The starting design was a helical minibinder of 63 residues, set against the chagasin domain of a proteinase inhibitor I42 protein from Cytophagales. Every structure and outcome described here was a computer prediction, and none was measured.

Target sequence: MKKILFVILMLAVFGCEKEEPIPTGEVFETSAKLVNDLAVDGCDWHFQIVQSDSIQITIVVPTRATEAKVKDALPEYGTVNSYSFTPVQLKYRPTGTKRTISCGWGQTPEVDEIEVIEVSKK

Starting design: SEQEEALRYLERLSRRLKKKKGEAARRFRRYVRRVIRMIRREGYDRQRDIYYSVVAKFNLLFN

Structure prediction before any mutation:
């Protein structure tokens, strides 16, 4: 009977599939948009980054630790603003972590967090 | 034209959303339909930011 071996194998596979992305600290600089369109069934404050294939648009949010840096450079960030699309230059480091944001229709998706190193209005 | 390509893509998203179950898909489809009308009425140049936002949200919520 190989029932005990099967259970042990399942535990080993389950443990080996643990995914712990550790941010490498690679820094990117790109044009992006700072957006809040929650009032029109969109999402609360986020950055939109156009990926190289031009049809992929990535939604990311600043880490809580770097939100103050965003607000200092872009005072509208975090305010109740129903319709904002601001072109920015964004220097950031992916973290590999996620947090939830509010979107219309009661949706609370998880989005990637970025460490904001520098941001300015274009 | 970029406008015709954007409209064709939004129509595909509308059809895909029609096949999905749930209130979120129905509400988002209405938003997609509204953006289609805005592009046709006011032109793609004025609505480009909204178009990219719709595409990003579809990928986030339904892809």
């Amino acid at each position: 009977m190989k029932k005990i071996l099967f259970v042990i194998l399942m535990l080993a596979v389950f443990g080996c599939e643990k995914e712990e992305p550790i941010p490498t600290g690679e820094v990117f600089e790109t044009s992006a948009k700072l957006v809040n369109d929650l009032a029109v069934d969109g999402c609360d404050w986020h950055f939109q980054i156009v990926q190289s294939d031009s049809i992929q648009i990535t939604i990311v949010v600043p880490t809580r630790a770097t939100e103050a840096k965003v607000k200092d450079a872009l005072p509208e960030y975090g305010t109740v603003n129903s319709y904002s699309f601001t072109p920015v230059q964004l220097k950031y480091r992916p973290t590999g972590t996620k947090r939830t944001i509010s979107c219309g229709w009661g949706q609370t998706p998880e989005v990637d967090e970025i460490e904001v190193i520098e941001v300015s209005k274009k | 034209s970029e406008q015709e390509e954007a409209l064709r893509y939004l129509e595909r998203l509308s059809r895909r959303l029609k096949k999905k179950k749930g209130e979120a898909a129905r509400r988002f489809r209405r938003y997609v339909r509204r953006v289609i009308r805005m592009i046709r009425r006011e032109g793609y140049d004025r609505q480009r930011d909204i178009y990219y936002s719709v595409v990003a949200k579809f990928n986030l919520l339904f892809n």

The binder's third helix did most of the touching. Its Y52, V55 and A56 gathered around the target's strand residue I57, and its L60 lay against the target's I59, P109 and V111. Polar contacts flanked this greasy patch: binder D49 and K57 formed salt bridges with target K33 and D37 respectively, and binder S53 hydrogen-bonded to target D37 and Q48. The binder's A24 and R27, on the second helix, and L61, on the third, reached a target loop carrying W105, Q107 and P109.

Each step made a few swaps in the running best, initially this design, and was compared with it. Swaps always refer to binder positions.

Following F28K+Y52K, the target was predicted to be bound worse than by the running best. F28, on the second helix, had made no steady contact, whereas Y52 had rested on the target's I57. Lysine ends in a charge that is costly to bury beside an isoleucine, which may have been the trouble. The variant could not be placed reliably on the target, however, so its new contacts were unknown.

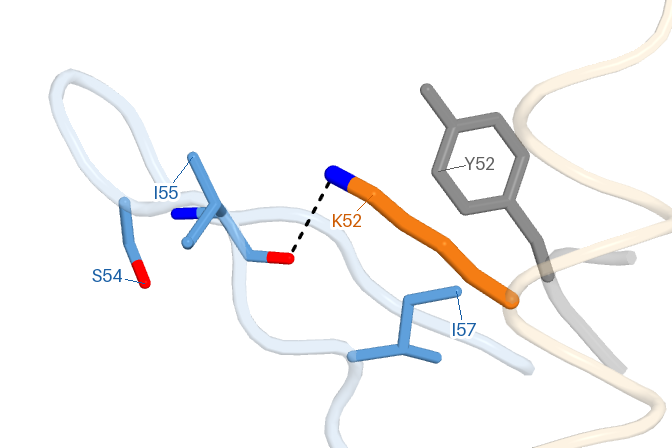
Y52K beside the target's S54, I55 and I57, with the old side chain in gray, the new one in orange and target residues in blue. Here and below, any dashes link polar atoms that lie close in one sampled model; the text goes by what most predictions agree on, which may be fewer bonds.

Once Y31L+S53K+V55A was made, the modelled interaction was undermined. Y31 had only grazed the target's D37, V40 and D41. Lysine at 53 put a long chain where a small serine had hydrogen-bonded to target D37 and Q48, and alanine at 55 offered less surface to target I57. With no dependable pose to inspect, crowding and lost packing both remained possible causes.

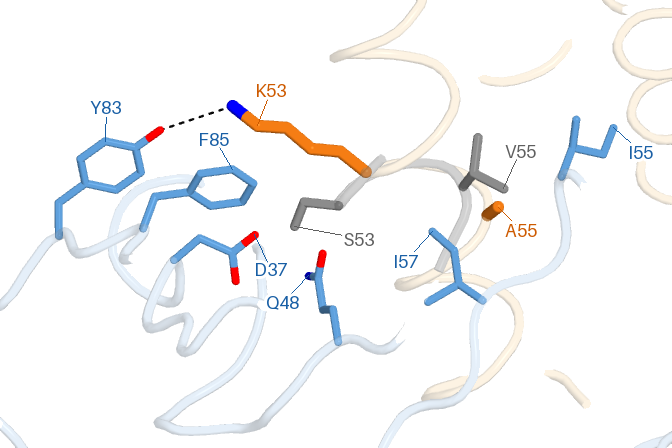
S53K+V55A near the target's D37, Q48, I55, I57 and F85.

In this binder, R27Y+V55I+L60D reduced predicted binding. R27 had leaned on the target's W105 and V55 on its I57, and both replacements could in principle still pack. L60D was the harsher change, bringing a short, charged side chain to the target's nonpolar I59, P109 and V111. That made it the natural suspect, although the variant's placement was uncertain and the swaps were not separated.

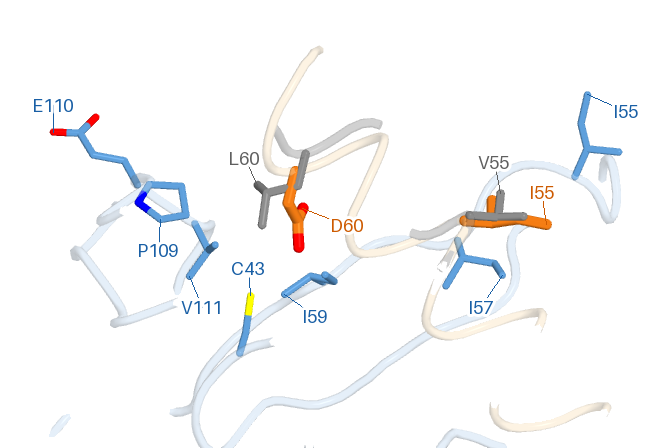
L60D+V55I, laid onto the earlier design's pose, near the target's I55, I57, I59, P109 and V111.

D49V+Y52L appeared, in the model, to impair binding. D49 had packed against the target's K33 and F85 while pairing with the lysine's charge, and valine cannot form that salt bridge. Leucine at 52 kept a nonpolar side chain for target I57, so the lost charge was the simpler explanation, though no trustworthy pose emerged to check it.

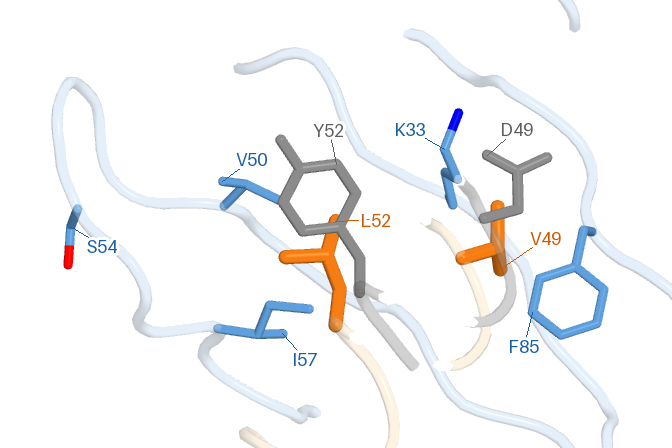
D49V+Y52L near the target's K33, V50, I57 and F85.

After D49F+K57F, the target was expected to be held less well than by the running best. These swaps removed the partners of the target's K33 and D37, leaving aromatic rings where complementary charges had been. The model settled on no clear arrangement. Added hydrophobic bulk probably could not repay the loss of the salt bridges.

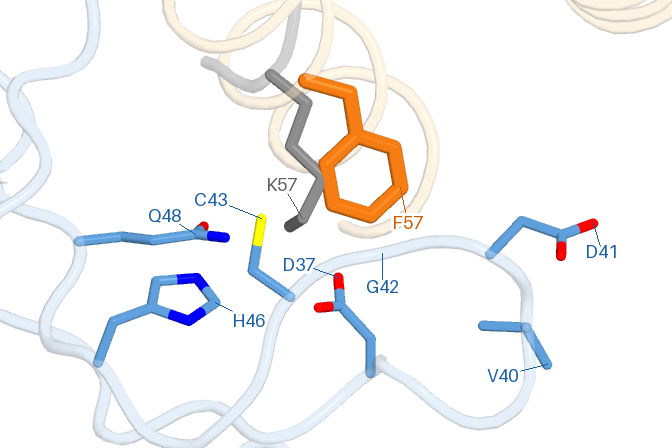
K57F near the target's D37, V40, D41, G42 and C43.

With Y52S+S53L in place, the computed interaction was weakened, and the binder's position became uncertain. The pair roughly exchanged the character of two neighbours: the large residue on the target's I57 became small and polar, while the small polar one facing its D37 and Q48 became larger and greasy. Each probably suited its surroundings less well.

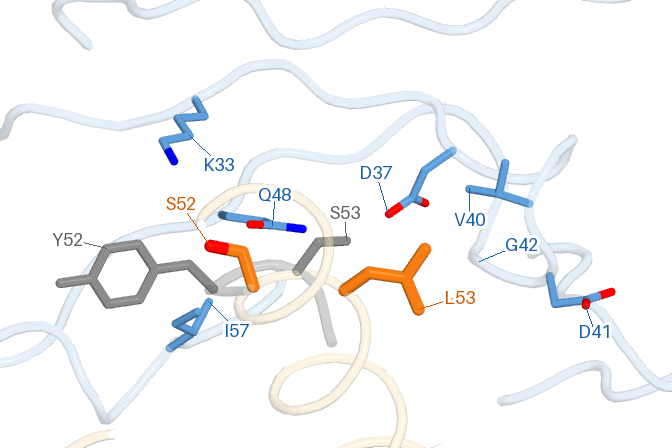
Y52S+S53L near the target's K33, D37, Q48 and I57.

R27I+F28R+S53I lowered this binder's predicted affinity. Isoleucine at 27 shortened the side chain that had reached the target's W105, and arginine replaced a ring at 28 that had no steady target partner. At 53, a branched hydrocarbon replaced the hydroxyl serving target D37 and Q48. No reliable pose was found, but enlarging 53 had again accompanied a loss.

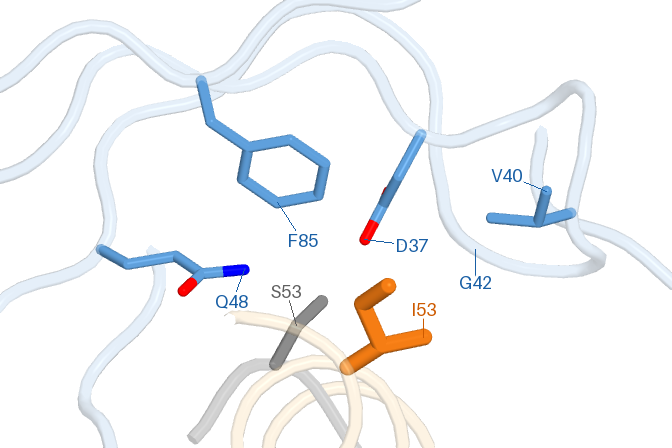
S53I near the target's D37, Q48 and F85.

A24G+S53A appeared to have little or no effect on predicted binding. Glycine removed the methyl group that had touched the target's Q107, and alanine gave up the serine's hydrogen bonds while staying small. This suggested that size mattered more than the hydroxyl at 53, though only tentatively, since this variant also lacked a convincing pose. The running best was kept.

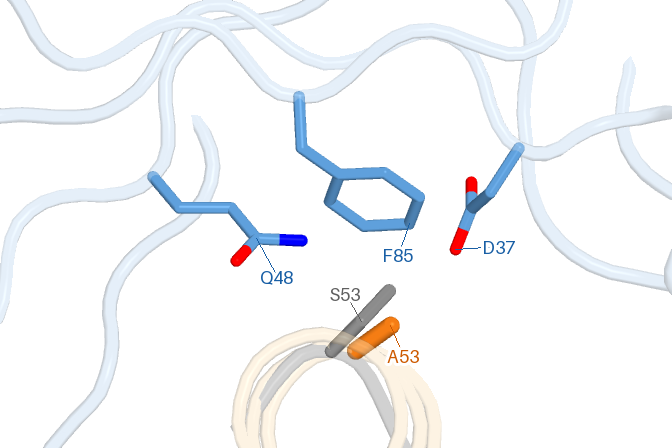
S53A near the target's D37, Q48 and F85.

Following A56F+L60H, binding was predicted to be worse than with the running best. A56 had sat close against the target's I57 and I59, where a phenyl ring may not have had room. Histidine at 60 brought a polar ring to target I59, P109 and V111. Either could have disturbed the nonpolar centre of the interface, and the unresolved pose did not distinguish them.

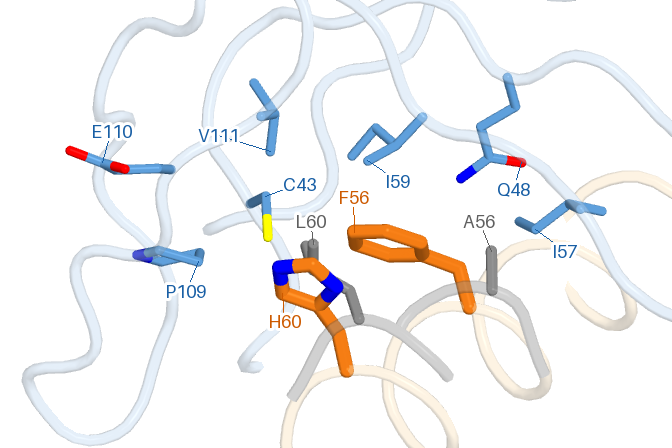
A56F+L60H near the target's Q48, I57, I59, P109 and V111.

Once F28W+D49V was made, the modelled interaction suffered. Tryptophan enlarged a residue with no steady target contact, and valine again removed the charge facing the target's K33. The binder could not be positioned with confidence. Still, every variant lacking D49 had now fared worse, each with a different companion swap, which pointed to a useful salt bridge.

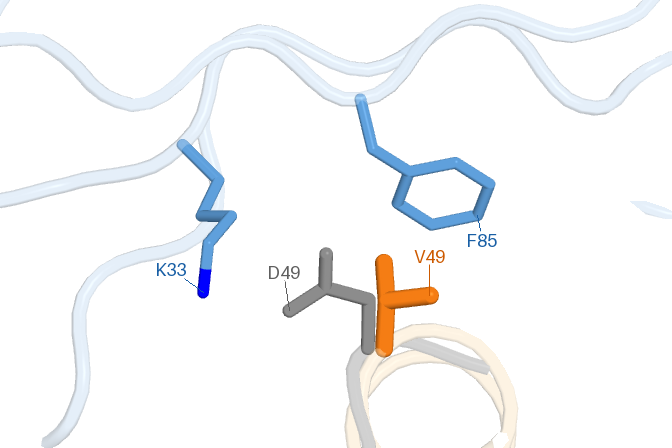
D49V, laid onto the earlier design's pose, beside the target's K33 and F85.

In this binder, Y52I+K57R greatly boosted predicted binding. Isoleucine at 52 kept the contact with the target's I57 and also reached its V50. Arginine at 57 retained the salt bridge to target D37 and added a hydrogen bond to the backbone of target V40, something its broad guanidinium group, rich in donors, is well built to do. Elsewhere, binder A24 met target W105, and binder S53 lost its bond to target D37. The credit could not be divided, and both swaps entered the running best.

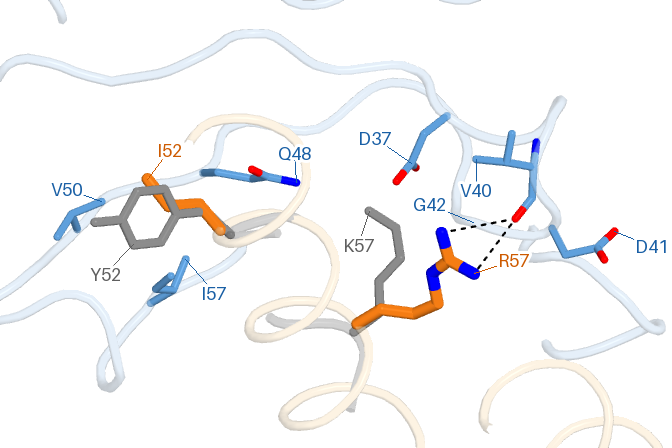
Y52I+K57R near the target's D37, V40, G42, V50 and I57.

L13I+Y31K+L61Q appeared to improve modelled binding further. Position 13, on the first helix, had no steady target contact before or after. At 31, a tyrosine that had merely brushed the target's V40 gave way to a lysine that hydrogen-bonded to its backbone. Glutamine at 61 gave up leucine's packing on target C103 and P109 but hydrogen-bonded to target Q107.

Neighbours adjusted too: binder R57 gained a bond to the backbone of target D41, and binder F28 replaced E23 and A24 against target W105. The target's loops seemed to reward well-placed polar groups, and all three swaps were carried forward.

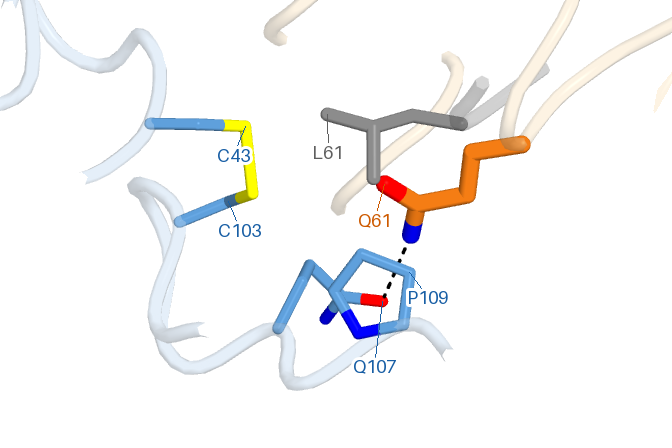
L61Q near the target's C103, Q107 and P109.

Following R27K+I52M, the target was predicted to be bound better than by the running best. Lysine at 27 lay against the target's W105 as arginine had. Methionine at 52 stayed on target I57 but let go of V50, while binder A56 gained contact with target Q48. A flexible methionine may have let the helix settle more comfortably, though these small differences did not clearly explain the gain. Both swaps were kept.

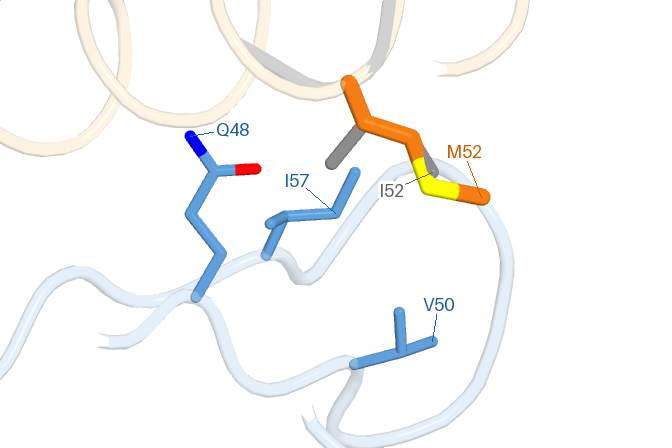
I52M near the target's Q48, V50 and I57.

Once L60V+Q61M was made, the computed interaction was badly undermined, and no credible pose remained. Valine is nonpolar but shorter than leucine, and may have failed to span the target's I59, P109 and V111. Methionine could not reproduce glutamine's hydrogen bond to target Q107. Since leucine at 61 had been workable earlier, the shortening at 60 looked the likelier cause, without being isolated.

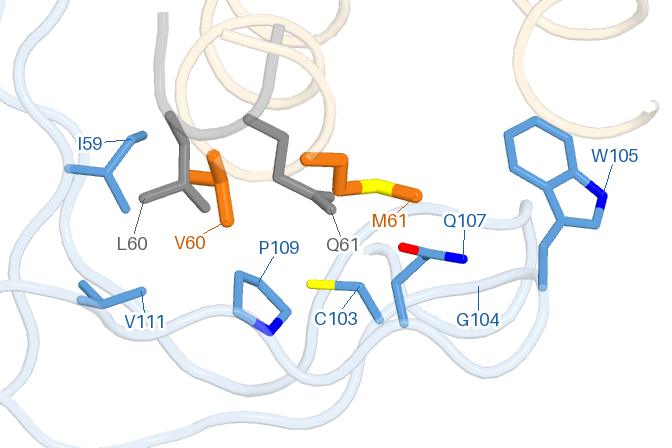
L60V+Q61M near the target's I59, Q107, P109 and V111.

K27S+M52F+S53D reduced the binder's predicted affinity. Serine at 27 no longer held the target's W105. Phenylalanine at 52 spread over target V50, I55 and I57, and aspartate at 53 traded hydrogen bonds with target D37 and Q48 for a salt bridge to target K33. The whole binder shifted: R57 regained a salt bridge to target D37, but F28 and K31 left target W105, and K31 lost its bond to the target's V40 backbone. Attractive new contacts apparently did not make up for the looser grip on the loops.

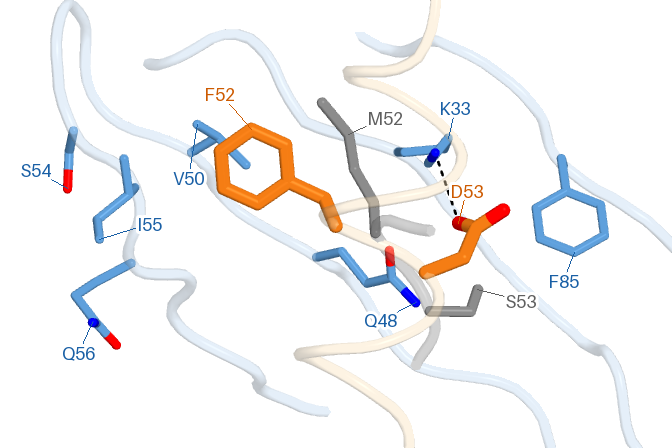
M52F+S53D near the target's K33, Q48, V50, I55 and F85.

A24N+R57V appeared to impair modelled binding severely. In the running best, R57 had come to lie between two target loops, hydrogen-bonding to the backbones of D41 and G104 and packing against C43, C103 and W105. Valine made only glancing contact there. Asparagine at 24 touched target W105, where alanine had touched Q107. The binder moved, bringing its E5 and Y51 onto target I55 while its K31 lost target V40 and W105. Losing arginine's reach most plausibly accounted for this.

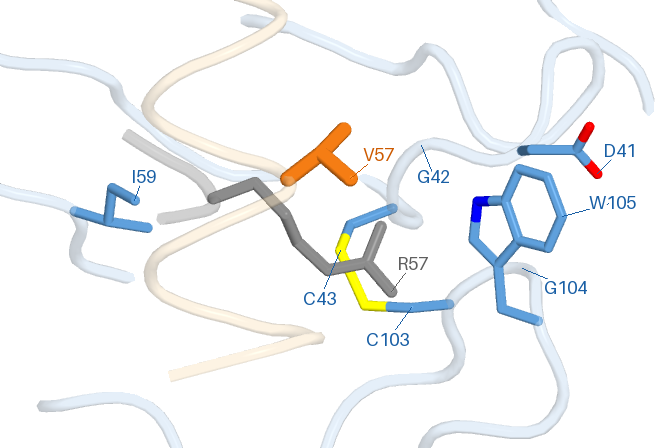
R57V near the target's D41, G42, C43, C103, G104 and W105.

Following K27R+R57K, the target was predicted to be bound far worse than by the running best, with no well-defined pose. Both swaps restored starting residues and kept a positive charge. Arginine at 27 had lain against the target's W105 in earlier improved designs, so suspicion fell mainly on 57. Lysine's single amino group probably could not bridge the backbones of target D41 and G104 as arginine had.

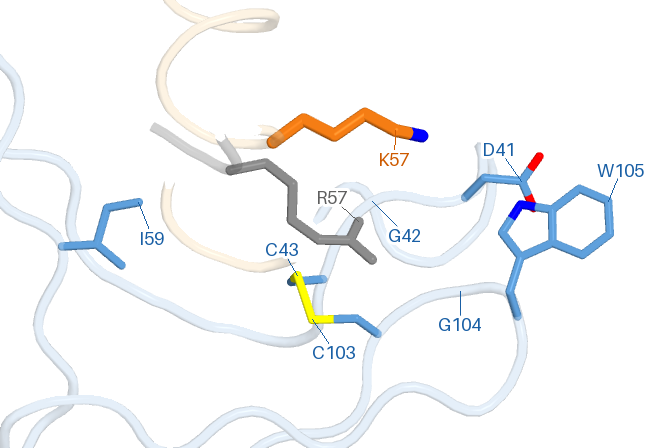
R57K near the target's D41, C43, C103, G104 and W105.

The best design overall was the one reached with R27K+I52M, which differed from the start by L13I+R27K+Y31K+Y52M+K57R+L61Q. It was predicted to bind far better than the starting design, and its interface was modelled with confidence.

Final design: SEQEEALRYLERISRRLKKKKGEAARKFRRKVRRVIRMIRREGYDRQRDIYMSVVARFNLQFN

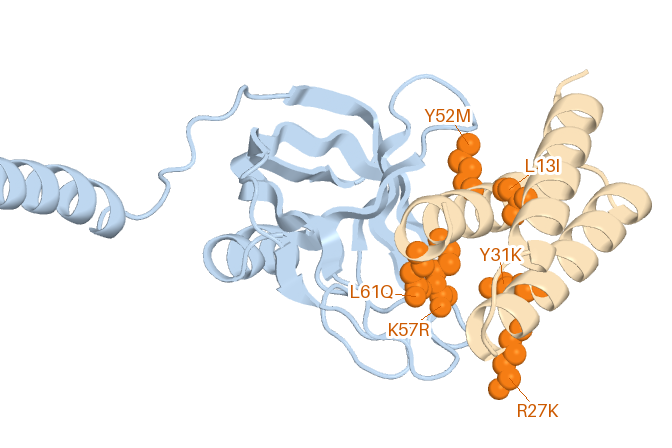
The whole final complex, with the target in pale blue, the binder in pale orange and side chains that differ from the start as orange spheres.

Because swaps always came in groups, the preferences at individual positions remained inferences. The predictions favored a third helix fitted closely to the target's nonpolar strand residues, with methionine or isoleucine at 52 and valine at 55 on target I57, a small alanine at 56, and leucine at 60 against target I59, P109 and V111. In the final model, the binder's Y51 and N59 also hydrogen-bonded to the target backbone around S54, I55 and I57, though neither was varied.

Around that centre, the predictions favored specific polar partners: aspartate at 49 for the target's K33, a small residue at 53 facing its D37 and Q48, and especially arginine at 57 between its D41 and G104 loops. Lysine at 31 for the target's V40 backbone, glutamine at 61 for its Q107, and K27 and F28 against its W105 completed the preferred arrangement. They argued against removing the charge at 49, adding bulk at 53 or 56, placing a shorter or polar residue at 60, and treating lysine as a substitute for arginine at 57.